# Interface mutations in a minibinder against a vacuolar ATPase F subunit

Target, the F subunit of a vacuolar H+-transporting two-sector ATPase from Eubacteriales: MKFYLLSDNIDTLMGMRLAGIEGKVVHGTQEVSAALDEAMAMKDVGIILMTEIALKQCPEKVMNYKLTRAEPLIVEIPDRHATANISDTISKYLAEAVGIKL

Starting binder, 77 residues: LHEIRKRRLPEYLRLFSTAADRLEAAYDYYEDNPDELAEYYGEDGSDLTGEEALEFVRNNAFTIIIAAIEVAIAILN

Modelled complex:
């Protein structure tokens, strides 16, 4: 099982290559839509990572895949502001994990 | 769909853990070798300096960890 990344920018792709994650830079609705279809058909891909900007090009298609396909998972990765609010982001997710819905 | 994803959660978490470990190792190496990291990014026309690129490696490690937590929450809830 491996990742596949759909990124709106080269820097994210090259950064994730250091993690052993392969992927593709995609721009605009047609490229994102085509690359998403290709990634969904790839053998051994269990998780598709998508940048927020890439995901926003095809939000309905992404939702339809999430509702109709068990795998691969489609996971949005947060962008560059993660460092500015990393503590708050982790606290929010931990609160959700323990069932504290407020 | 939920039952299938729940059974495979350990495999998903191992995949995230491997990626995070690789980024941590890359950070440790490039902290002492920032010019090599800048050269890596410059091959595809990136303007990142070695210091900017090193910060980006750290941010990507956090991104992977956040994504792992998100996946775990989505599957377990």
């Amino acid at each position: 099982m491996k990742f596949y990344l759909l990124s709106d920018n080269i820097d994210t792709l090259m950064g994730m290559r250091l993690a052993g994650i392969e992927g593709k830079v995609v721009h605009g609705t047609q490229e994102v839509s085509a690359a998403l279809d290709e990634a969904m058909a790839m053998k051994d891909v269990g998780i598709i990572l998508m940048t927020e900007i890439a995901l926003k090009q095809c939000p309905e298609k992404v939702m339809n895949y999430k509702l109709t396909r068990a795998e691969p998972l489609i996971v949005e990765i947060p962008d560059r502001h993660a460092t500015a609010n990393i503590s708050d982001t982790i606290s929010k997710y931990l609160a959700e994990a323990v069932g504290i819905k407020l | 769909l939920h039952e299938i994803r729940k059974r495979r959660l350990p495999e998903y978490l191992r995949l995230f853990s491997t990626a995070a470990d690789r980024l941590e190792a890359a950070y440790d190496y490039y902290e002492d070798n920032p010019d090599e990291l800048a050269e890596y990014y410059g091959e595809d026309g990136s303007d990142l300096t070695g210091e900017e690129a090193l910060e980006f490696v750290r941010n990507n490690a956090f991104t992977i960890i956040i994504a792992a937590i998100e996946v775990a929450i989505a599957i377990l809830n």

The site combined a largely hydrophobic strand surface (target F3, I47, L73, V75), the loop around target A70, and helices carrying target M14, M16, L18 and Y93. The binder covered it with three helices. All structures and effects on binding were computed, not measured. Each variant was built on and compared with the baseline, the best design up to that point.

## R5L

Binder R5, in helix 1, hydrogen-bonded to the backbone of target K66, R69 and A70 and lay against A70 and L73. Under R5L, predicted affinity moved downward. Leucine touched target E71 and L73, but its side chain could not donate hydrogen bonds. Binder L1 and I4 also lost contacts with the target loop, suggesting that arginine had anchored this end of the helix.

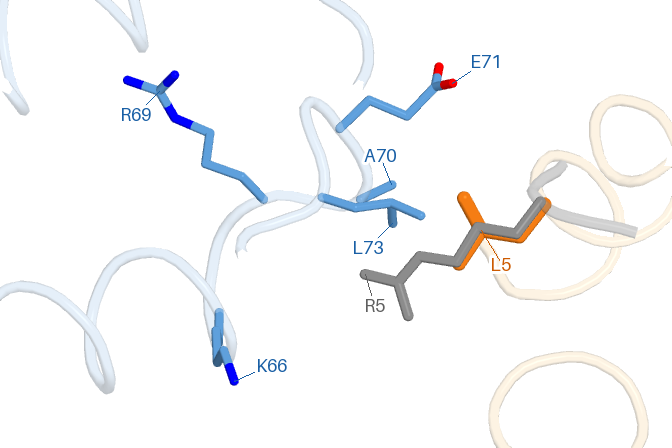
R5L near target K66, R69, A70, E71 and L73, with the old side chain gray, the new one orange and target residues blue. Each close-up shows one of several predicted models, with close polar atoms joined by dashes; the text goes by what most predictions agree on, which may be fewer bonds.

## L23R

Binder L23, in helix 1, rested on target L18 and A19. The predicted effect of L23R on affinity was strongly detrimental. The variant could not be placed reliably on the target, so its contacts were unknown. A long, charged side chain probably suited this nonpolar patch poorly.

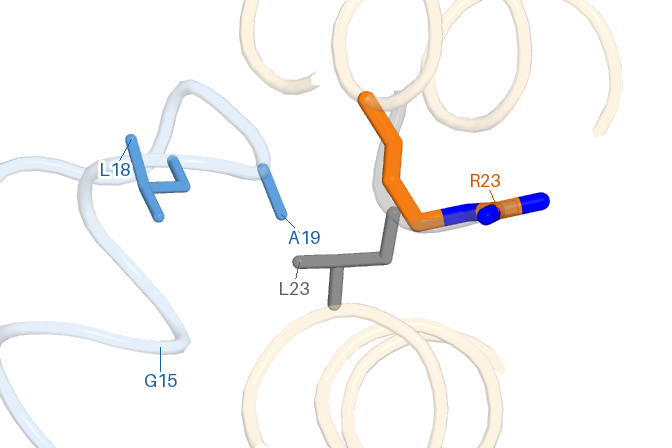
L23R beside target G15, L18 and A19.

## E11Y and A19I

In helix 1, binder E11 touched target M1, while binder A19 grazed target F3, A19 and I21. Checked in silico, the pair looked like a downgrade. Tyrosine kept the M1 contact and isoleucine packed more fully, but binder L15 lost target K2 and I47, and binder L23 lost L18. Extra bulk may have displaced these neighbors, although neither mutation was isolated.

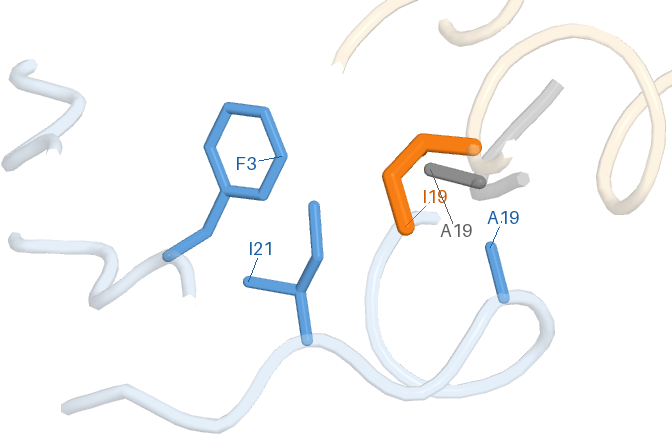
A19I facing target F3, A19 and I21.

## R5W

Tryptophan replaced binder R5, the hydrogen-bond donor to the backbone of target K66, R69 and A70. After R5W, the modelled binder held the target more loosely than the baseline did. The indole retained the packing and the bond to A70, but the other bonds disappeared, and binder L1 and I4 again lost loop contacts. As with leucine, packing apparently could not replace arginine's hydrogen-bond network.

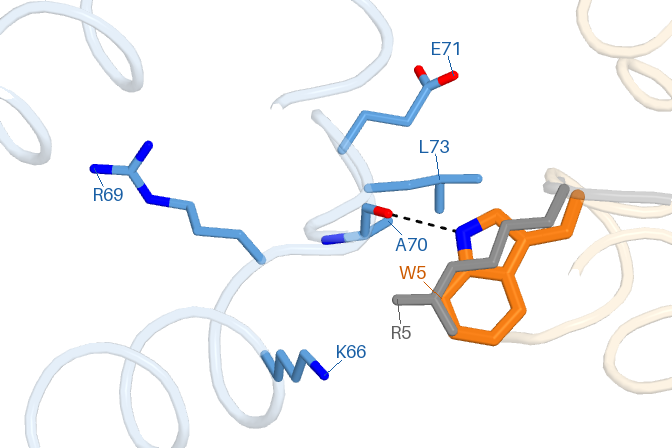
R5W beside target K66, R69, A70, E71 and L73.

## L15M and A19L

Binder L15, in helix 1, lay against target M1, K2, F3 and I47, one turn from the lightly engaged binder A19. When both mutations were introduced, predicted affinity fell. Methionine kept leucine's partners, and the new L19 packed against target F3 and I21. Other contacts rearranged: binder F16 gained target V75, but binder R22 lost its backbone bond to target A19 and binder L23 again lost L18. Crowding at position 19 would fit both variants that enlarged it, but each carried another mutation.

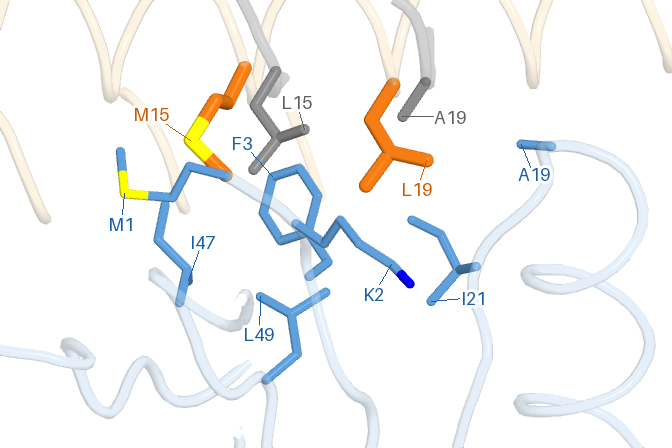
L15M and A19L near target M1, F3, A19, I21 and I47.

## L1Y

The binder's N-terminal L1 sat against target T68, R69 and A70. Under L1Y, computed affinity moved sharply downward. Tyrosine kept these contacts and added a hydrogen bond to the T68 backbone, while binder Y12 and V71 lost packing against target E71 and L73, respectively. The contacts did not readily explain so large a drop.

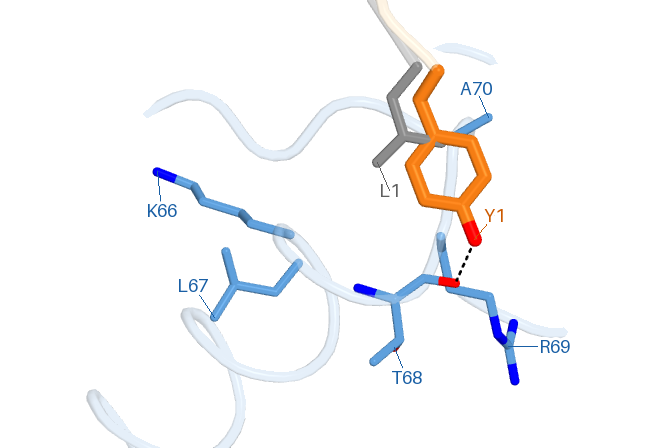
L1Y against target T68, R69 and A70.

## N60D

Binder N60, in helix 3, packed against target M16. The predicted effect of N60D was beneficial, and this variant became the baseline. Aspartate preserved that packing and formed a salt bridge with target R80. Adding a complementary charge with almost no change in size probably outweighed the packing lost at binder L48, F56 and T63.

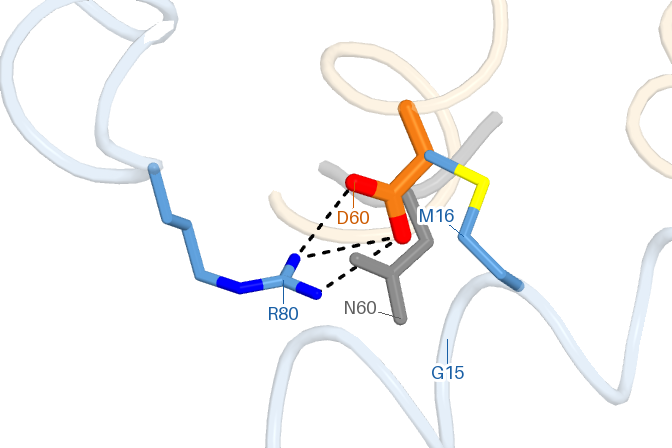
N60D with target G15, M16 and R80.

## R58L

Binder R58, in helix 3, formed a salt bridge with target D88 in the baseline. In silico, R58L looked like a wash and was not carried forward. Leucine made no persistent target contact. The bridge therefore seemed to contribute little, as is common for ion pairs that compete with water.

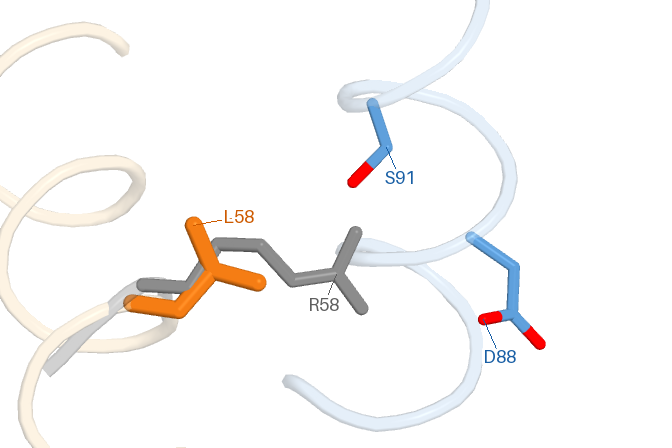
R58L near target D88 and S91.

## F16Y and E24Q

In helix 1, binder F16 packed against target F3 and I47, and binder E24 touched the target's C-terminal L102. After these mutations, the binder was predicted to hold on far more loosely than the baseline. Tyrosine kept the same partners, and glutamine added a hydrogen bond to the L102 backbone. Burying a hydroxyl among hydrophobic side chains could have been costly, but the pair did not establish which mutation was responsible.

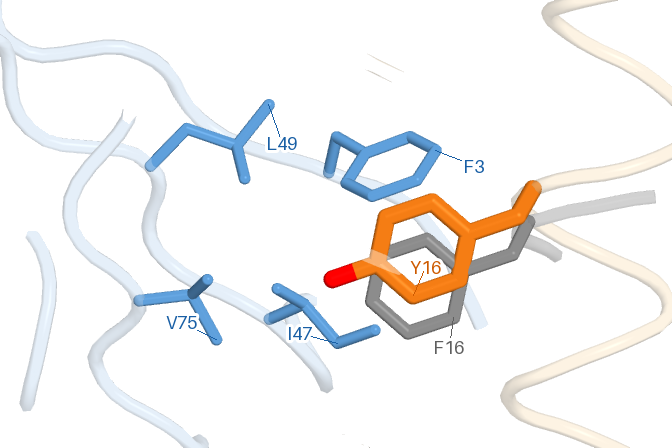
F16Y among target F3, I47, L49 and V75.

## Y41G

Binder Y41, in helix 2, covered target D11, M14 and G15. When glycine took its place, predicted affinity fell. G41 only brushed D11, and neighboring binder Y40 lost both its packing and its backbone hydrogen bond with M14. Removing the ring likely left a gap, and glycine may also have loosened the helix.

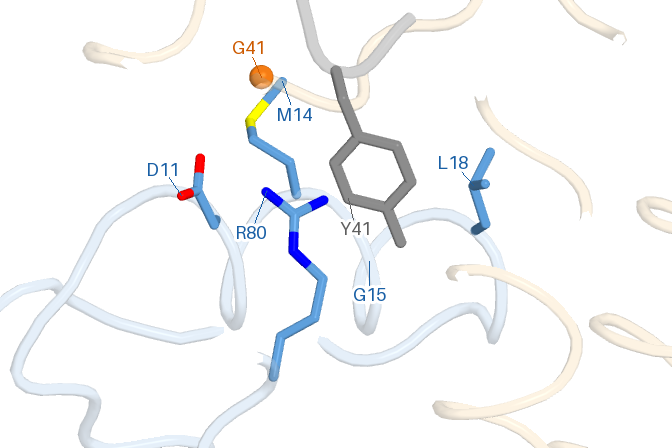
Y41G facing target D11, M14, G15 and L18.

## L1I and E55Q

Binder L1 contacted target T68, R69 and A70, whereas binder E55, in helix 3, had no stable partner on the target. Under this pair, modelled affinity moved downward. Isoleucine touched the same loop residues and glutamine remained unengaged, so the contacts left the decline unexplained.

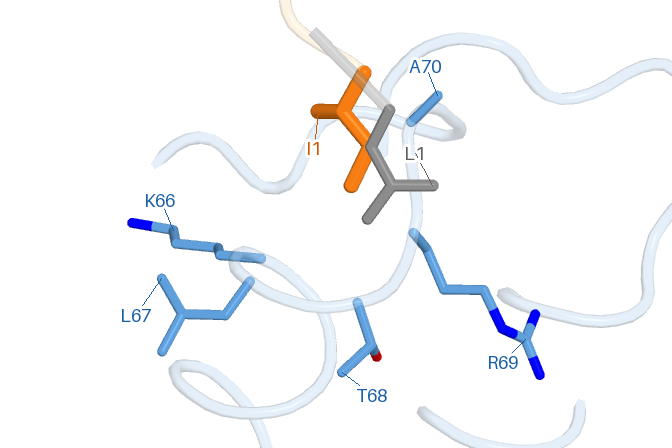
L1I against target T68, R69 and A70.

## L37K and R58K

Binder L37, in helix 2, lightly touched target L18, and binder R58 paired with target D88. The computed effect of the two lysines was strongly detrimental. Neither kept a stable target contact, and the binder shifted, losing the contact of its L23 with target L18 and the bond from its Y40 to target M14. Since R58L had been tolerated, the charge at position 37 was the likelier cause, though it was not tested alone.

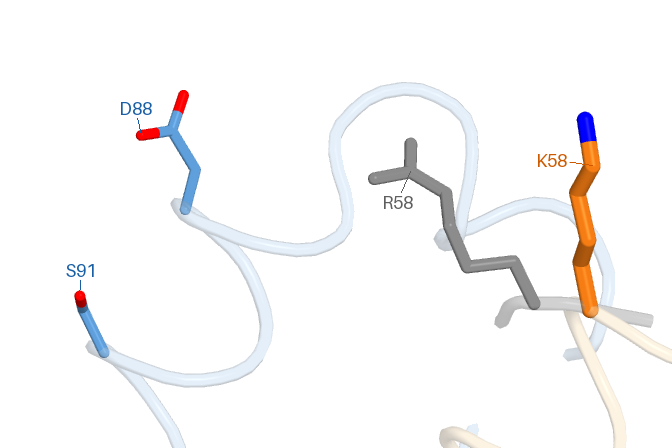
R58K near target D88 and S91.

## R8D and F56E

Binder R8, in helix 1, formed a salt bridge with target E71, and binder F56, in helix 3, lay against target R80. Checked in silico, the pair looked about even with the baseline and was not retained. D8 brought a like charge close to E71, while E56 touched target D11 and formed a salt bridge with R80. A penalty and a gain may have cancelled, or both may have been small.

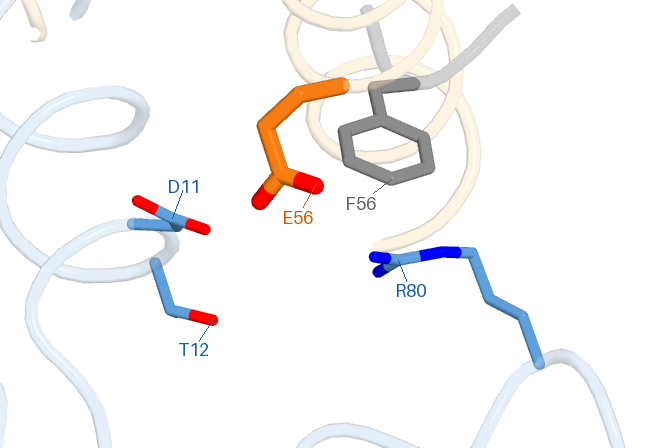
F56E with target D11, T12 and R80.

## L37M

Methionine replaced binder L37, which made only glancing contact with target L18. After L37M, the predicted hold on the target was looser than the baseline's. Like lysine before it, methionine made no lasting target contact. Leucine may have mattered by supporting the binder's own helix packing, but the interface contacts did not settle this.

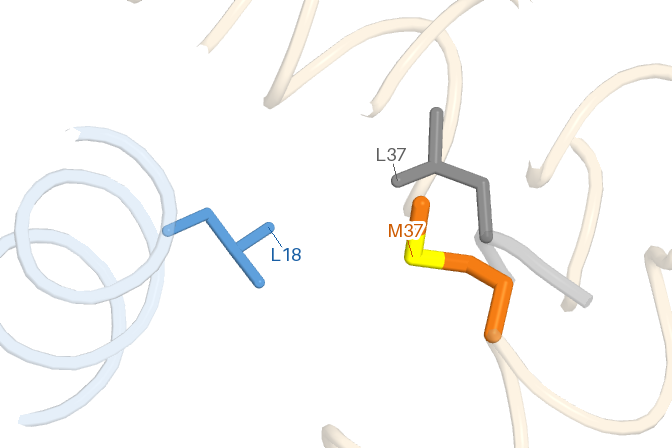
L37M near target L18.

## D44E

Binder D44, in helix 2, touched target I10 and M14. When it was lengthened to glutamate, predicted affinity held, and the baseline was kept. E44 contacted the same residues, and an extra methylene with the same charge apparently offered this nonpolar patch little.

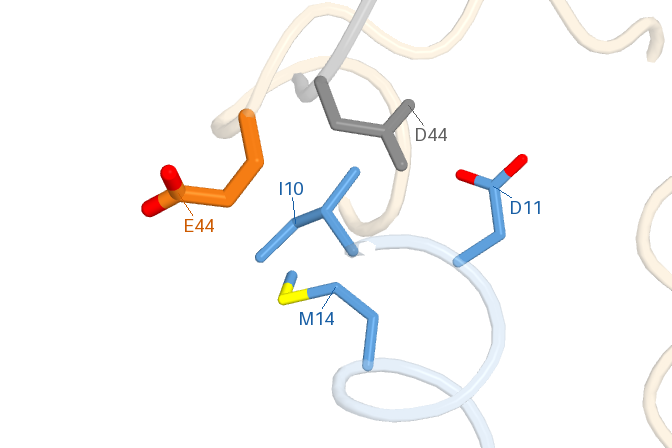
D44E beside target I10, D11 and M14.

## E24Q and D44Y

Binder E24 touched target L102, and binder D44 lay against target I10 and M14. Under this pair, predicted affinity moved upward, and both mutations joined N60D in the baseline. Q24 had no persistent target contact, Y44 packed against M14, and binder S46 gained a backbone hydrogen bond to target D11. An aromatic ring plausibly suited methionine better than either carboxylate had, although neither mutation was isolated. The presence of E24Q here also pointed toward F16Y as the source of the earlier predicted loss.

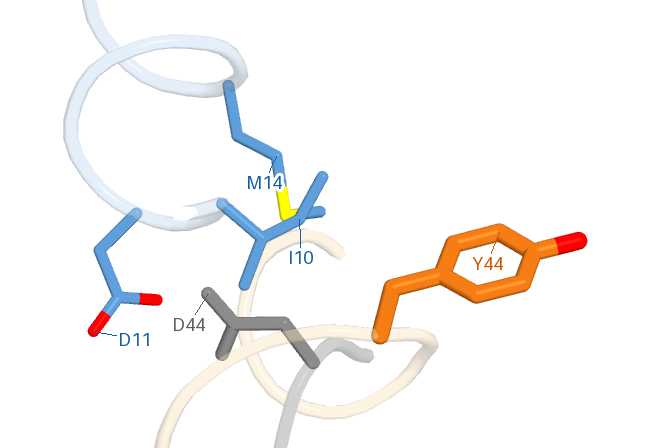
D44Y beside target I10, D11 and M14.

## Y12R

Binder Y12, in helix 1, packed against target M1, I47, E71 and L73 and hydrogen-bonded to E71. The predicted effect of Y12R was detrimental. Arginine formed a salt bridge with E71 and reached target M1, G46, I47 and L73, while binder S46 lost its backbone bond to target D11. Tyrosine probably served this mixed site better, offering a ring to the hydrophobic residues and a hydroxyl to E71.

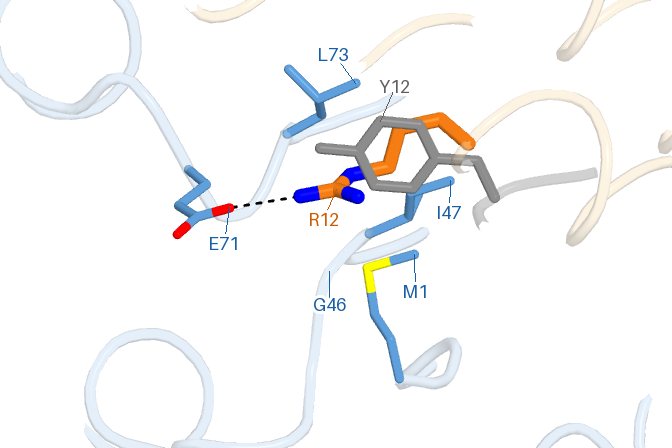
Y12R among target M1, G46, I47, E71 and L73.

## The final design

The best design carried E24Q, D44Y and N60D. It was predicted to bind far better than the starting binder, with a confidently modelled interface.

Final binder: LHEIRKRRLPEYLRLFSTAADRLQAAYDYYEDNPDELAEYYGEYGSDLTGEEALEFVRNDAFTIIIAAIEVAIAILN

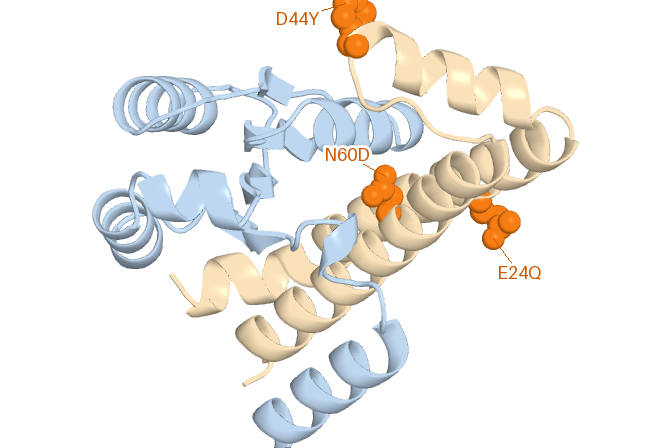
The final complex, with the target pale blue, the binder pale orange and side chains that differ from the start as orange spheres.

## What the target wants from a binder

At the loop around target A70, the predictions favored arginine at binder position 5 to bond with the backbone, and leucine at position 1. On the strand surface, they favored tyrosine at binder position 12 and, less certainly, the original L15, F16 and small A19. Along the target helix bearing M14 and L18, the best design placed binder L23, Y40, Y41 and Y44, with L37 nearby. A carboxylate at binder position 60 complemented target R80, whereas the bridge to target D88 appeared dispensable. Binder F62, I64, I66, E70 and V71 also contacted the target but were never varied.

The predictions argued against positive charge beside target L18, against removing the ring at binder position 41, and against trading the hydrogen bonds of binder R5 for hydrophobic bulk. Variants with a hydroxyl added at binder position 16 or a larger residue at 19 were also disfavored, though those mutations were seen only in pairs.